Nanobody design against a SinR family protein from Acinetobacter

The starting design is a 123-residue nanobody (VHH) that meets its target, an Acinetobacter SinR family protein or possibly one domain of it, through CDR2 and CDR3. All structures and binding outcomes here are computed predictions, with no experimental measurement behind them. Numbering is sequential along each chain and follows no antibody scheme.

Target sequence: MAVYSISYDLYKEGQSYEALIKELKSFDSWCHLMKSYWLISTPKSADEIYEKLNKHLDKNDHVLVLQASKDFRGWLSLKGCDWIQEHI

Starting nanobody: QVQLQESGGGLVQAGGSLRLSCAASGQTYSINVMGWFRQAPGKEREFVALIDFLDDDTYYADSVQGRFTISRDNAETTVYLQMNSLKPEDTAVYYCAADDVLDEDLLDEFDYWGQGTQVTVSS

In silico complex, binder last:
Amino acid sequence: MAVYSISYDLYKEGQSYEALIKELKSFDSWCHLMKSYWLISTPKSADEIYEKLNKHLDKNDHVLVLQASKDFRGWLSLKGCDWIQEHI
Amino acid sequence: QVQLQESGGGLVQAGGSLRLSCAASGQTYSINVMGWFRQAPGKEREFVALIDFLDDDTYYADSVQGRFTISRDNAETTVYLQMNSLKPEDTAVYYCAADDVLDEDLLDEFDYWGQGTQVTVSS
């Protein structure tokens, strides 16, 4: 199990945005931390996660999947901090 | 810190409609999830609906799916519950609840709660 951060910048919202959100919520453990920033916990690799998300995106969209480490710092919600500490 | 104020409860005949409102005040900048729970006499509080402000995704209990609609005001930290086709079993105190963010445990404890508004559906 590893924690991944997922960030995106969608050129056009709409049906592809809805499908992307459904895909992100299909992982066993997830946290919608900021508007376009999610954390997930999964045994999948970053490449496998990317392939699942990319089905819903077009050429103009940007997405980054990056494995999180225990060395993090931020100014965020209490529940978001707790989620990270519980899964990372 | 955050105060939640419900309004719109009342008495209505079966088949009727009501619209509940909940306004959040105080330090609302961290509130990105709001929803509704209800508690009938002698029963445990149960989930009704919630909305994630970050993506506008909505969730409903099976018992209200298709009859109730949760929505929000983009300009204010306010949510609404439109309740249609009301049944006597919808009679309960309805509580507004709010939280920081949503994760996979949708029904985990919410940090903030209103005092509740009574909805009574007569047969």

CDR3 lies along the target strand that holds S29, W30, C31 and H32, and the nanobody's L102 and E104 form backbone hydrogen bonds with it. Its D103 rests against target C31 and W83, while D99, D100 and V101 gather around target K79, at the start of a helix. CDR2 covers the strand from H32 onward and the helix bearing target Y17, I21 and K25. Each candidate is compared with the baseline, the best design up to that point.

Candidate 1. E104L, in CDR3, is predicted to bind far more weakly. The glutamate lies against target S29 and W30, with hydrogen bonds to W83 and the W30 backbone. Leucine cannot make side-chain hydrogen bonds, which probably explains the loss, although the mutant has no reliable pose to inspect. E104 stays.

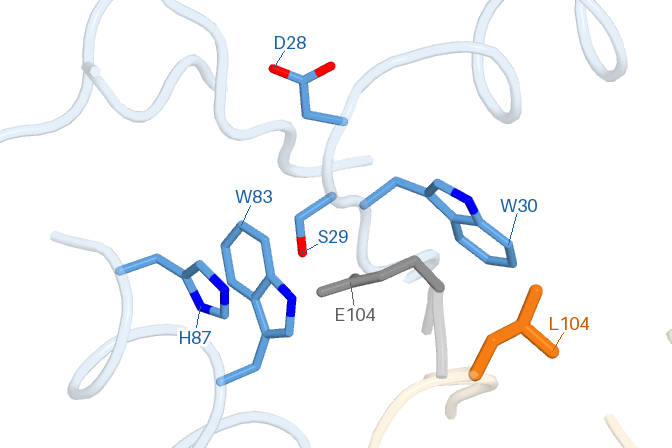
E104L near target S29, W30 and W83, with the old side chain in gray, the new one in orange and target residues in blue. The close-ups each come from a single predicted structure, whose polar contacts are dashed; the text goes by what most predictions agree on, which may be fewer bonds.

Candidate 2. With D99Q in CDR3, computed binding goes down sharply. The aspartate forms a salt bridge with target K79, whereas glutamine is longer and uncharged. The mutant cannot be placed with confidence, so blaming the lost charge pair is an inference. The baseline is unchanged.

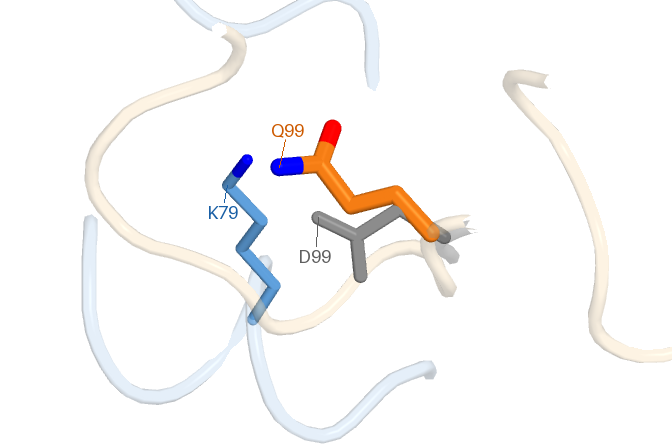
D99Q beside target K79, with the variant laid onto the earlier design's pose.

Candidate 3. D52Q, in CDR2, is expected to reduce affinity. D52 hydrogen bonds to target H32 on the strand. Glutamine can also hydrogen bond, but its extra length or lack of charge may spoil the match. Its pose is uncertain, and the aspartate is kept.

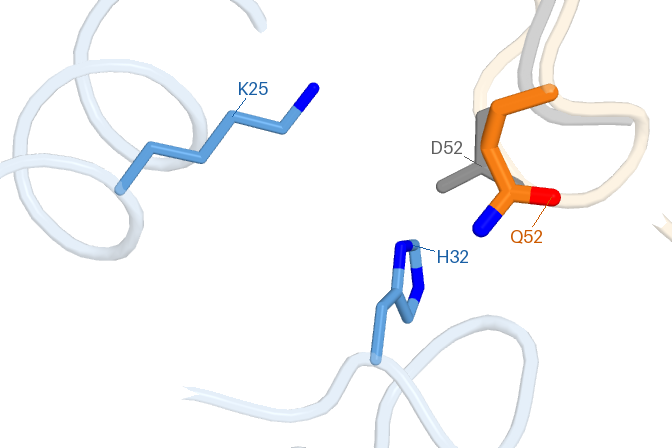
D52Q with target K25 and H32.

Candidate 4. Predicted affinity is lower for D52W. A bulky indole replaces the carboxylate that bonds to target H32, and again no dependable pose emerges. Both replacements are larger and neutral, suggesting that the position suits a short acidic side chain. D52 remains.

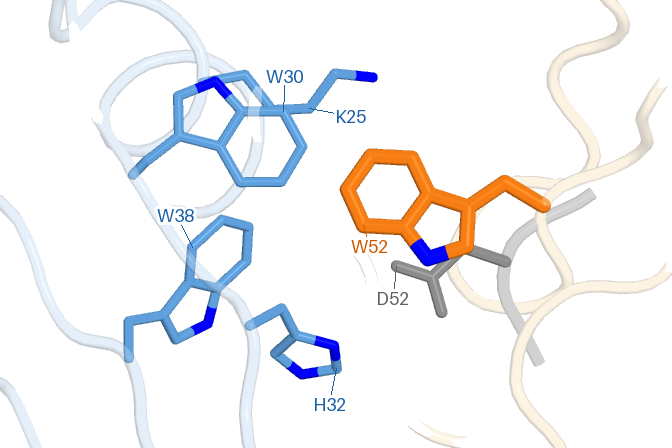
D52W among target K25, W30, H32 and W38.

Candidate 5. D57F, in CDR2, is predicted to bind more tightly. The aspartate's salt bridge to target K25 gives way to a phenyl ring resting on E18 and I21 of the same helix. The nanobody's D55 also loses its K25 salt bridge and H32 hydrogen bond, and L106 leaves W30. Meanwhile, D99 packs against target K79, V101 reaches C31 and E104 bonds to S29. Covering nonpolar helix surface may be worth more than the charge pairs, though the shifts in CDR3 could contribute. D57F enters the baseline.

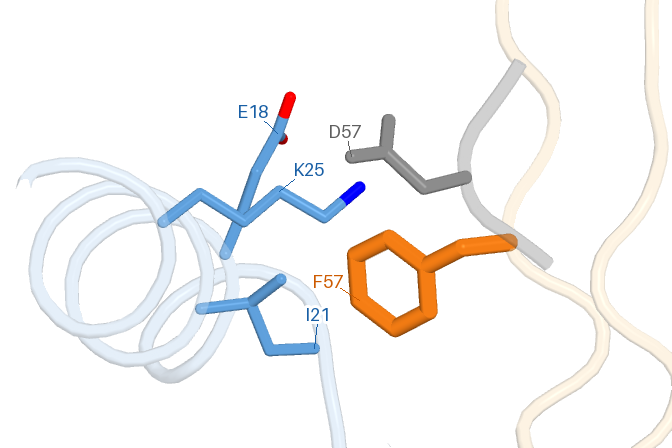
D57F beside target E18, I21 and K25.

Candidate 6. D99Y is predicted to be deleterious. In the baseline, D99 both packs against target K79 and pairs with its charge. A tyrosine ring could in principle lie along a lysine, but it cannot form a salt bridge. No trustworthy pose is available to show what it does, and D99 is retained.

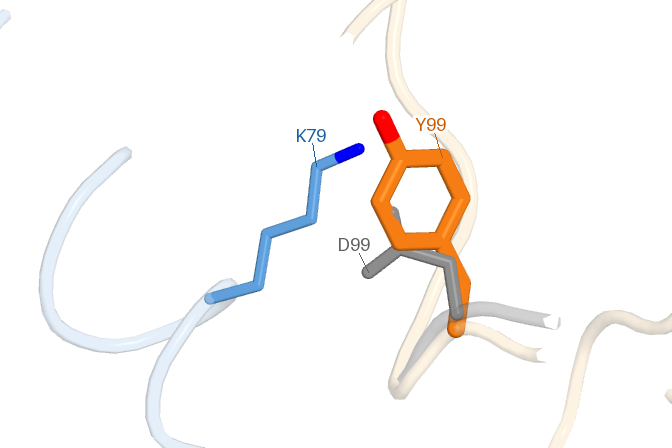
D99Y next to target K79.

Candidate 7. For D103Y, in CDR3, predicted affinity is much higher. Both residues touch target C31 and W83, so the partners stay the same while the chemistry changes. Aspartate puts a charge against a largely nonpolar patch with no salt bridge to compensate, whereas tyrosine offers a broad ring that plausibly fits it better. The baseline now carries D57F and D103Y.

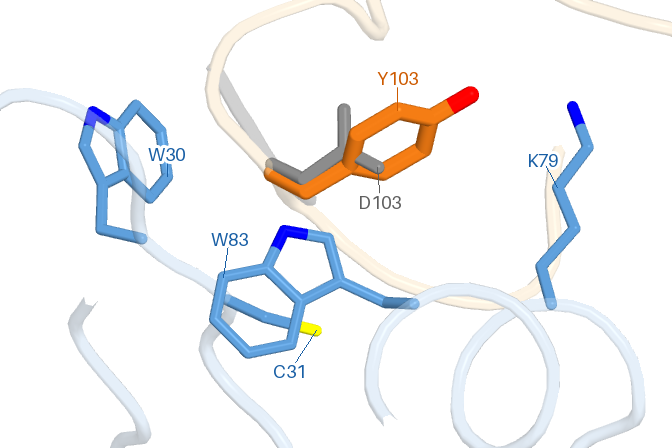
D103Y among target W30, C31, K79 and W83.

Candidate 8. Computed binding goes down with L54Y in CDR2. Leucine sits on target H32 and M34. Tyrosine keeps these, extends to L33 and K35, and hydrogen bonds to the L33 backbone, but the neighboring nanobody residue D55 stops packing on H32. The added contacts do not account for the result; the larger ring may disturb how the loop sits. L54 stays.

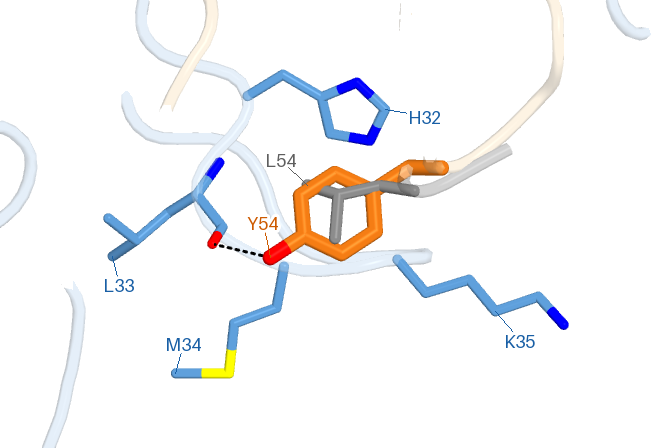
L54Y along target H32, L33, M34 and K35.

Candidate 9. Y103I is expected to reduce affinity greatly. Isoleucine still touches target C31 and W83 and adds K79. However, the nanobody's V101 leaves C31, and E104 loses its packing on S29 and a hydrogen bond to the W30 backbone. A branched aliphatic side chain seems to support this stretch of CDR3 less well than the ring. The tyrosine is kept.

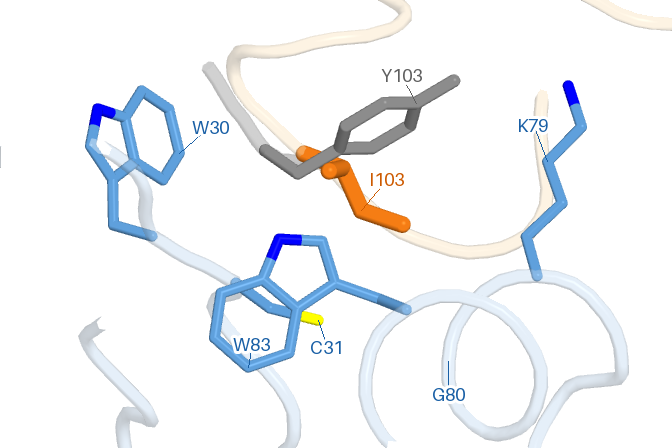
Y103I with target W30, C31, K79, G80 and W83.

Candidate 10. Y103L is predicted to bind much more weakly. Like isoleucine, leucine meets target C31 and W83 and picks up K79, while the adjacent E104 loses hydrogen bonds, here to W83 and the W30 backbone. Hydrophobicity alone appears insufficient, and the size or flat shape of tyrosine probably matters. The baseline holds.

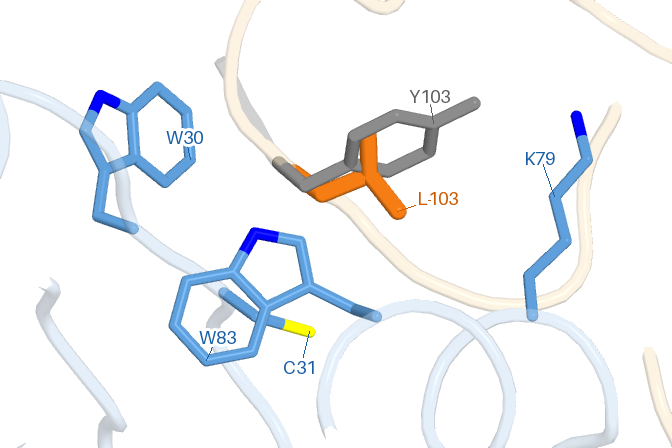
Y103L with target W30, C31, K79 and W83.

Candidate 11. L54T gives lower predicted affinity. Where leucine rests on target H32 and M34, the smaller, more polar threonine only grazes the stretch from H32 to K35. Taken with L54Y, this suggests a preference for a medium-sized nonpolar side chain. The leucine remains.

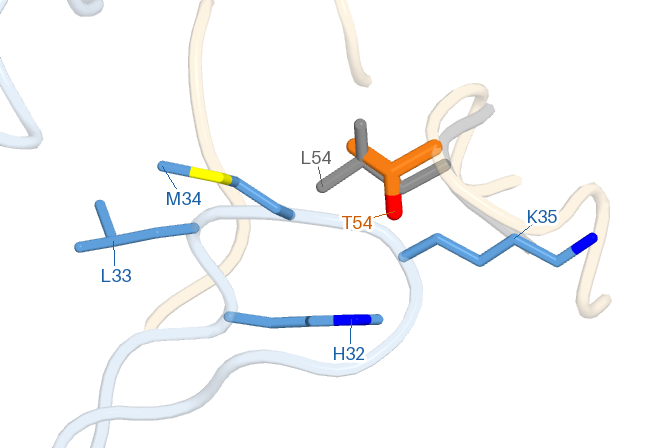
L54T along target H32, L33, M34 and K35.

Candidate 12. F57D, which restores the starting residue, is predicted to be deleterious. The salt bridge to target K25 returns, but the ring's packing on Y17, E18 and I21 disappears. This agrees with candidate 5 and shows that the preference for phenylalanine persists with Y103 present. F57 is retained.

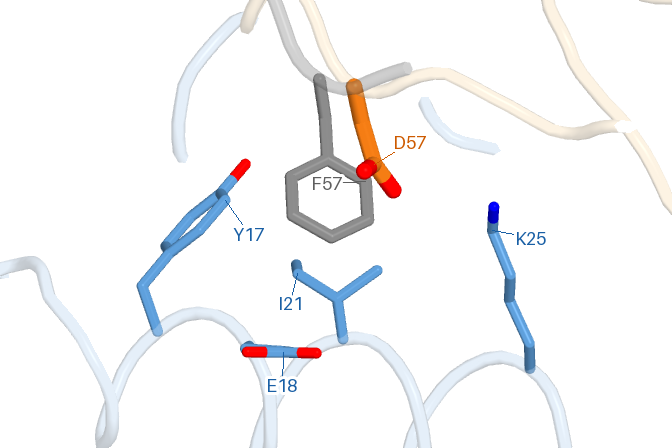
F57D beside target Y17, E18, I21 and K25.

Candidate 13. With D100L in CDR3, the nanobody is predicted to bind more weakly. The aspartate touches target S77 and K79 and accepts a hydrogen bond from the K79 backbone, while leucine keeps only the S77 contact. Elsewhere, the nanobody's V101 leaves C31, L54 reaches K35 and Y59 bonds to K25. Exposed backbone NH groups at the start of a helix often suit aspartate, which may explain the preference. D100 stays.

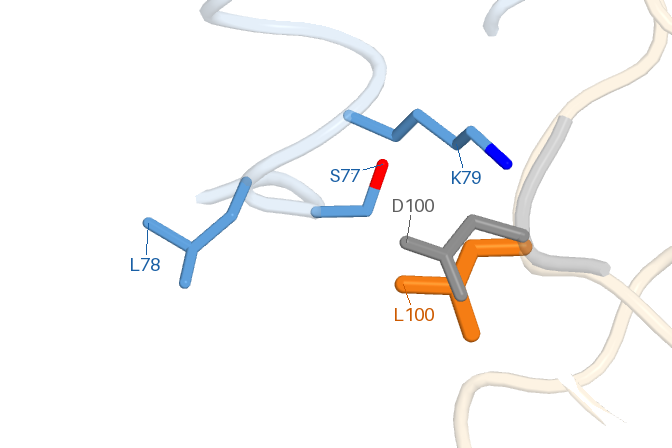
D100L near target S77, L78 and K79.

Candidate 14. Predicted affinity is far lower with D99P. Proline removes the charge that pairs with target K79 and also constrains the CDR3 backbone. Either could be responsible, and the pose is too uncertain to tell them apart. The baseline is unchanged.

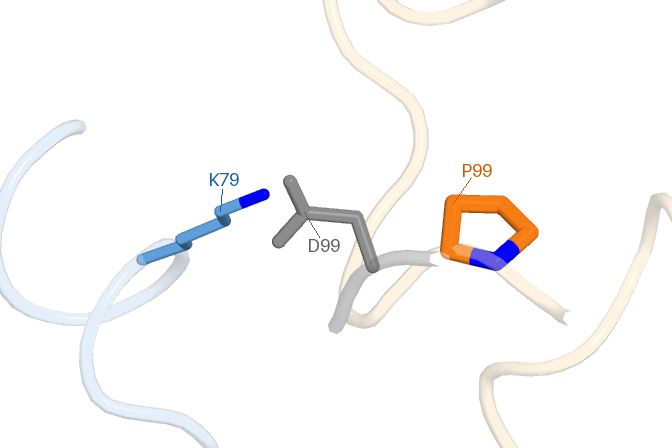
D99P next to target K79.

Candidate 15. D99N makes computed binding go down steeply. Asparagine has nearly the size and shape of aspartate, yet the salt bridge is gone and it scarcely reaches target K79. A new hydrogen bond from the nanobody's Y59 to target K25 does not compensate. This is the clearest sign that the negative charge itself matters, and D99 is kept.

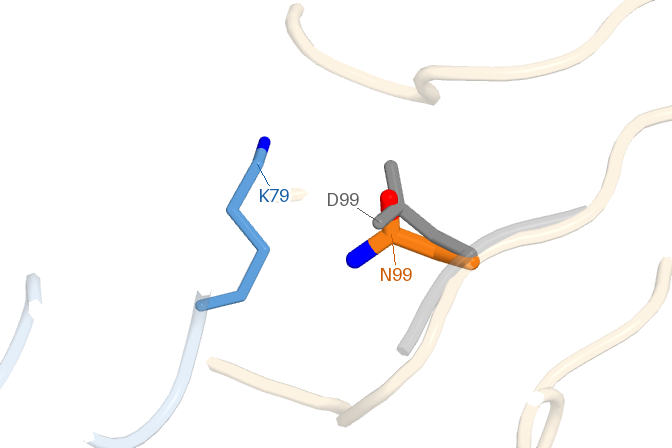
D99N next to target K79.

Candidate 16. Y103G is predicted to be strongly deleterious. The ring's packing on target C31 and W83 is replaced by marginal contact with W30 and C31. The nanobody's E104 loses its hold on S29 and a hydrogen bond to the W30 backbone, though D105 gains one to H87. As with isoleucine and leucine, removing the ring appears to unsettle the next residue as well. Y103 remains.

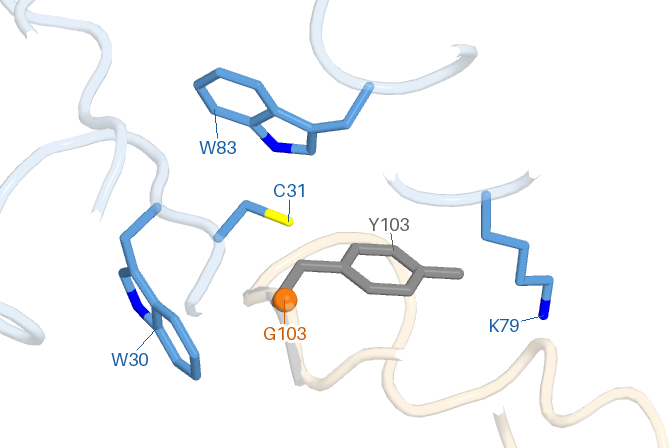
Y103G with target W30, C31, K79 and W83.

Candidate 17. L102F, in CDR3, is expected to enhance affinity. Both residues lie on target W30 and make the same backbone hydrogen bond with H32. The nanobody's Y103 gains contact with K79, while V101 loses C31. These small shifts do not clearly explain the gain, but a phenyl ring may fit the tryptophan better than leucine does. L102F joins the baseline.

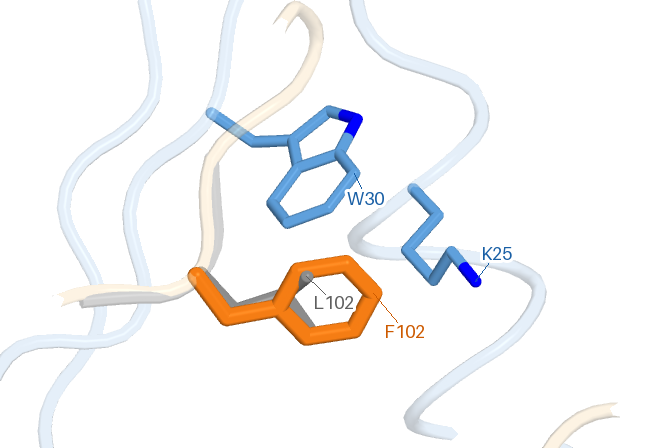
L102F with target K25 and W30.

The best design overall carries D57F, L102F and D103Y. It is predicted to bind far more tightly than the starting nanobody, and its interface is modelled with confidence.

Final nanobody: QVQLQESGGGLVQAGGSLRLSCAASGQTYSINVMGWFRQAPGKEREFVALIDFLDDFTYYADSVQGRFTISRDNAETTVYLQMNSLKPEDTAVYYCAADDVFYEDLLDEFDYWGQGTQVTVSS

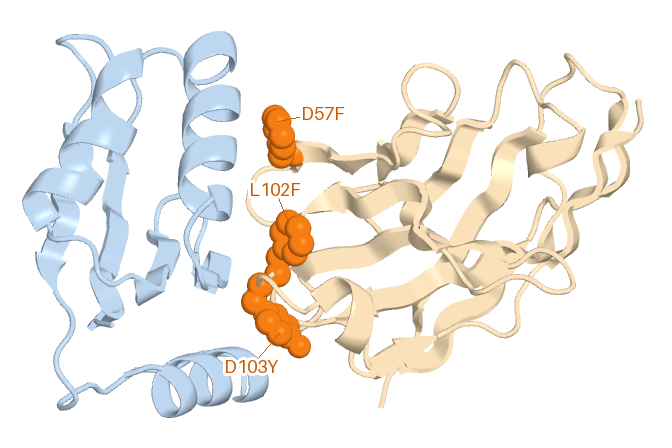
The whole final complex, with the target in pale blue, the nanobody in pale orange and the side chains that differ from the start as orange spheres.

The predictions favor a binder that pairs its backbone with the target strand at W30 and H32 and sets aromatic rings on the surrounding surface. The largest gain comes from tyrosine at nanobody position 103, against target C31, W83 and K79. Phenylalanine is preferred at 102, on W30, and at 57, on the helix around Y17 and E18, even at the expense of a salt bridge to K25. Position 54 does best with leucine over H32 and M34.

The predictions also favor keeping particular acidic residues. D99 supplies a negative charge for target K79, which in the final model also meets the nanobody's D111 and the backbone of E109. E104 hydrogen bonds to target S29, W30 and W83, D52 bonds to H32, and D100 sits by S77. The changes to avoid are neutral replacements at these acidic positions, especially 99 and 104, a small, acidic or aliphatic residue at 103, and either tyrosine or threonine at 54.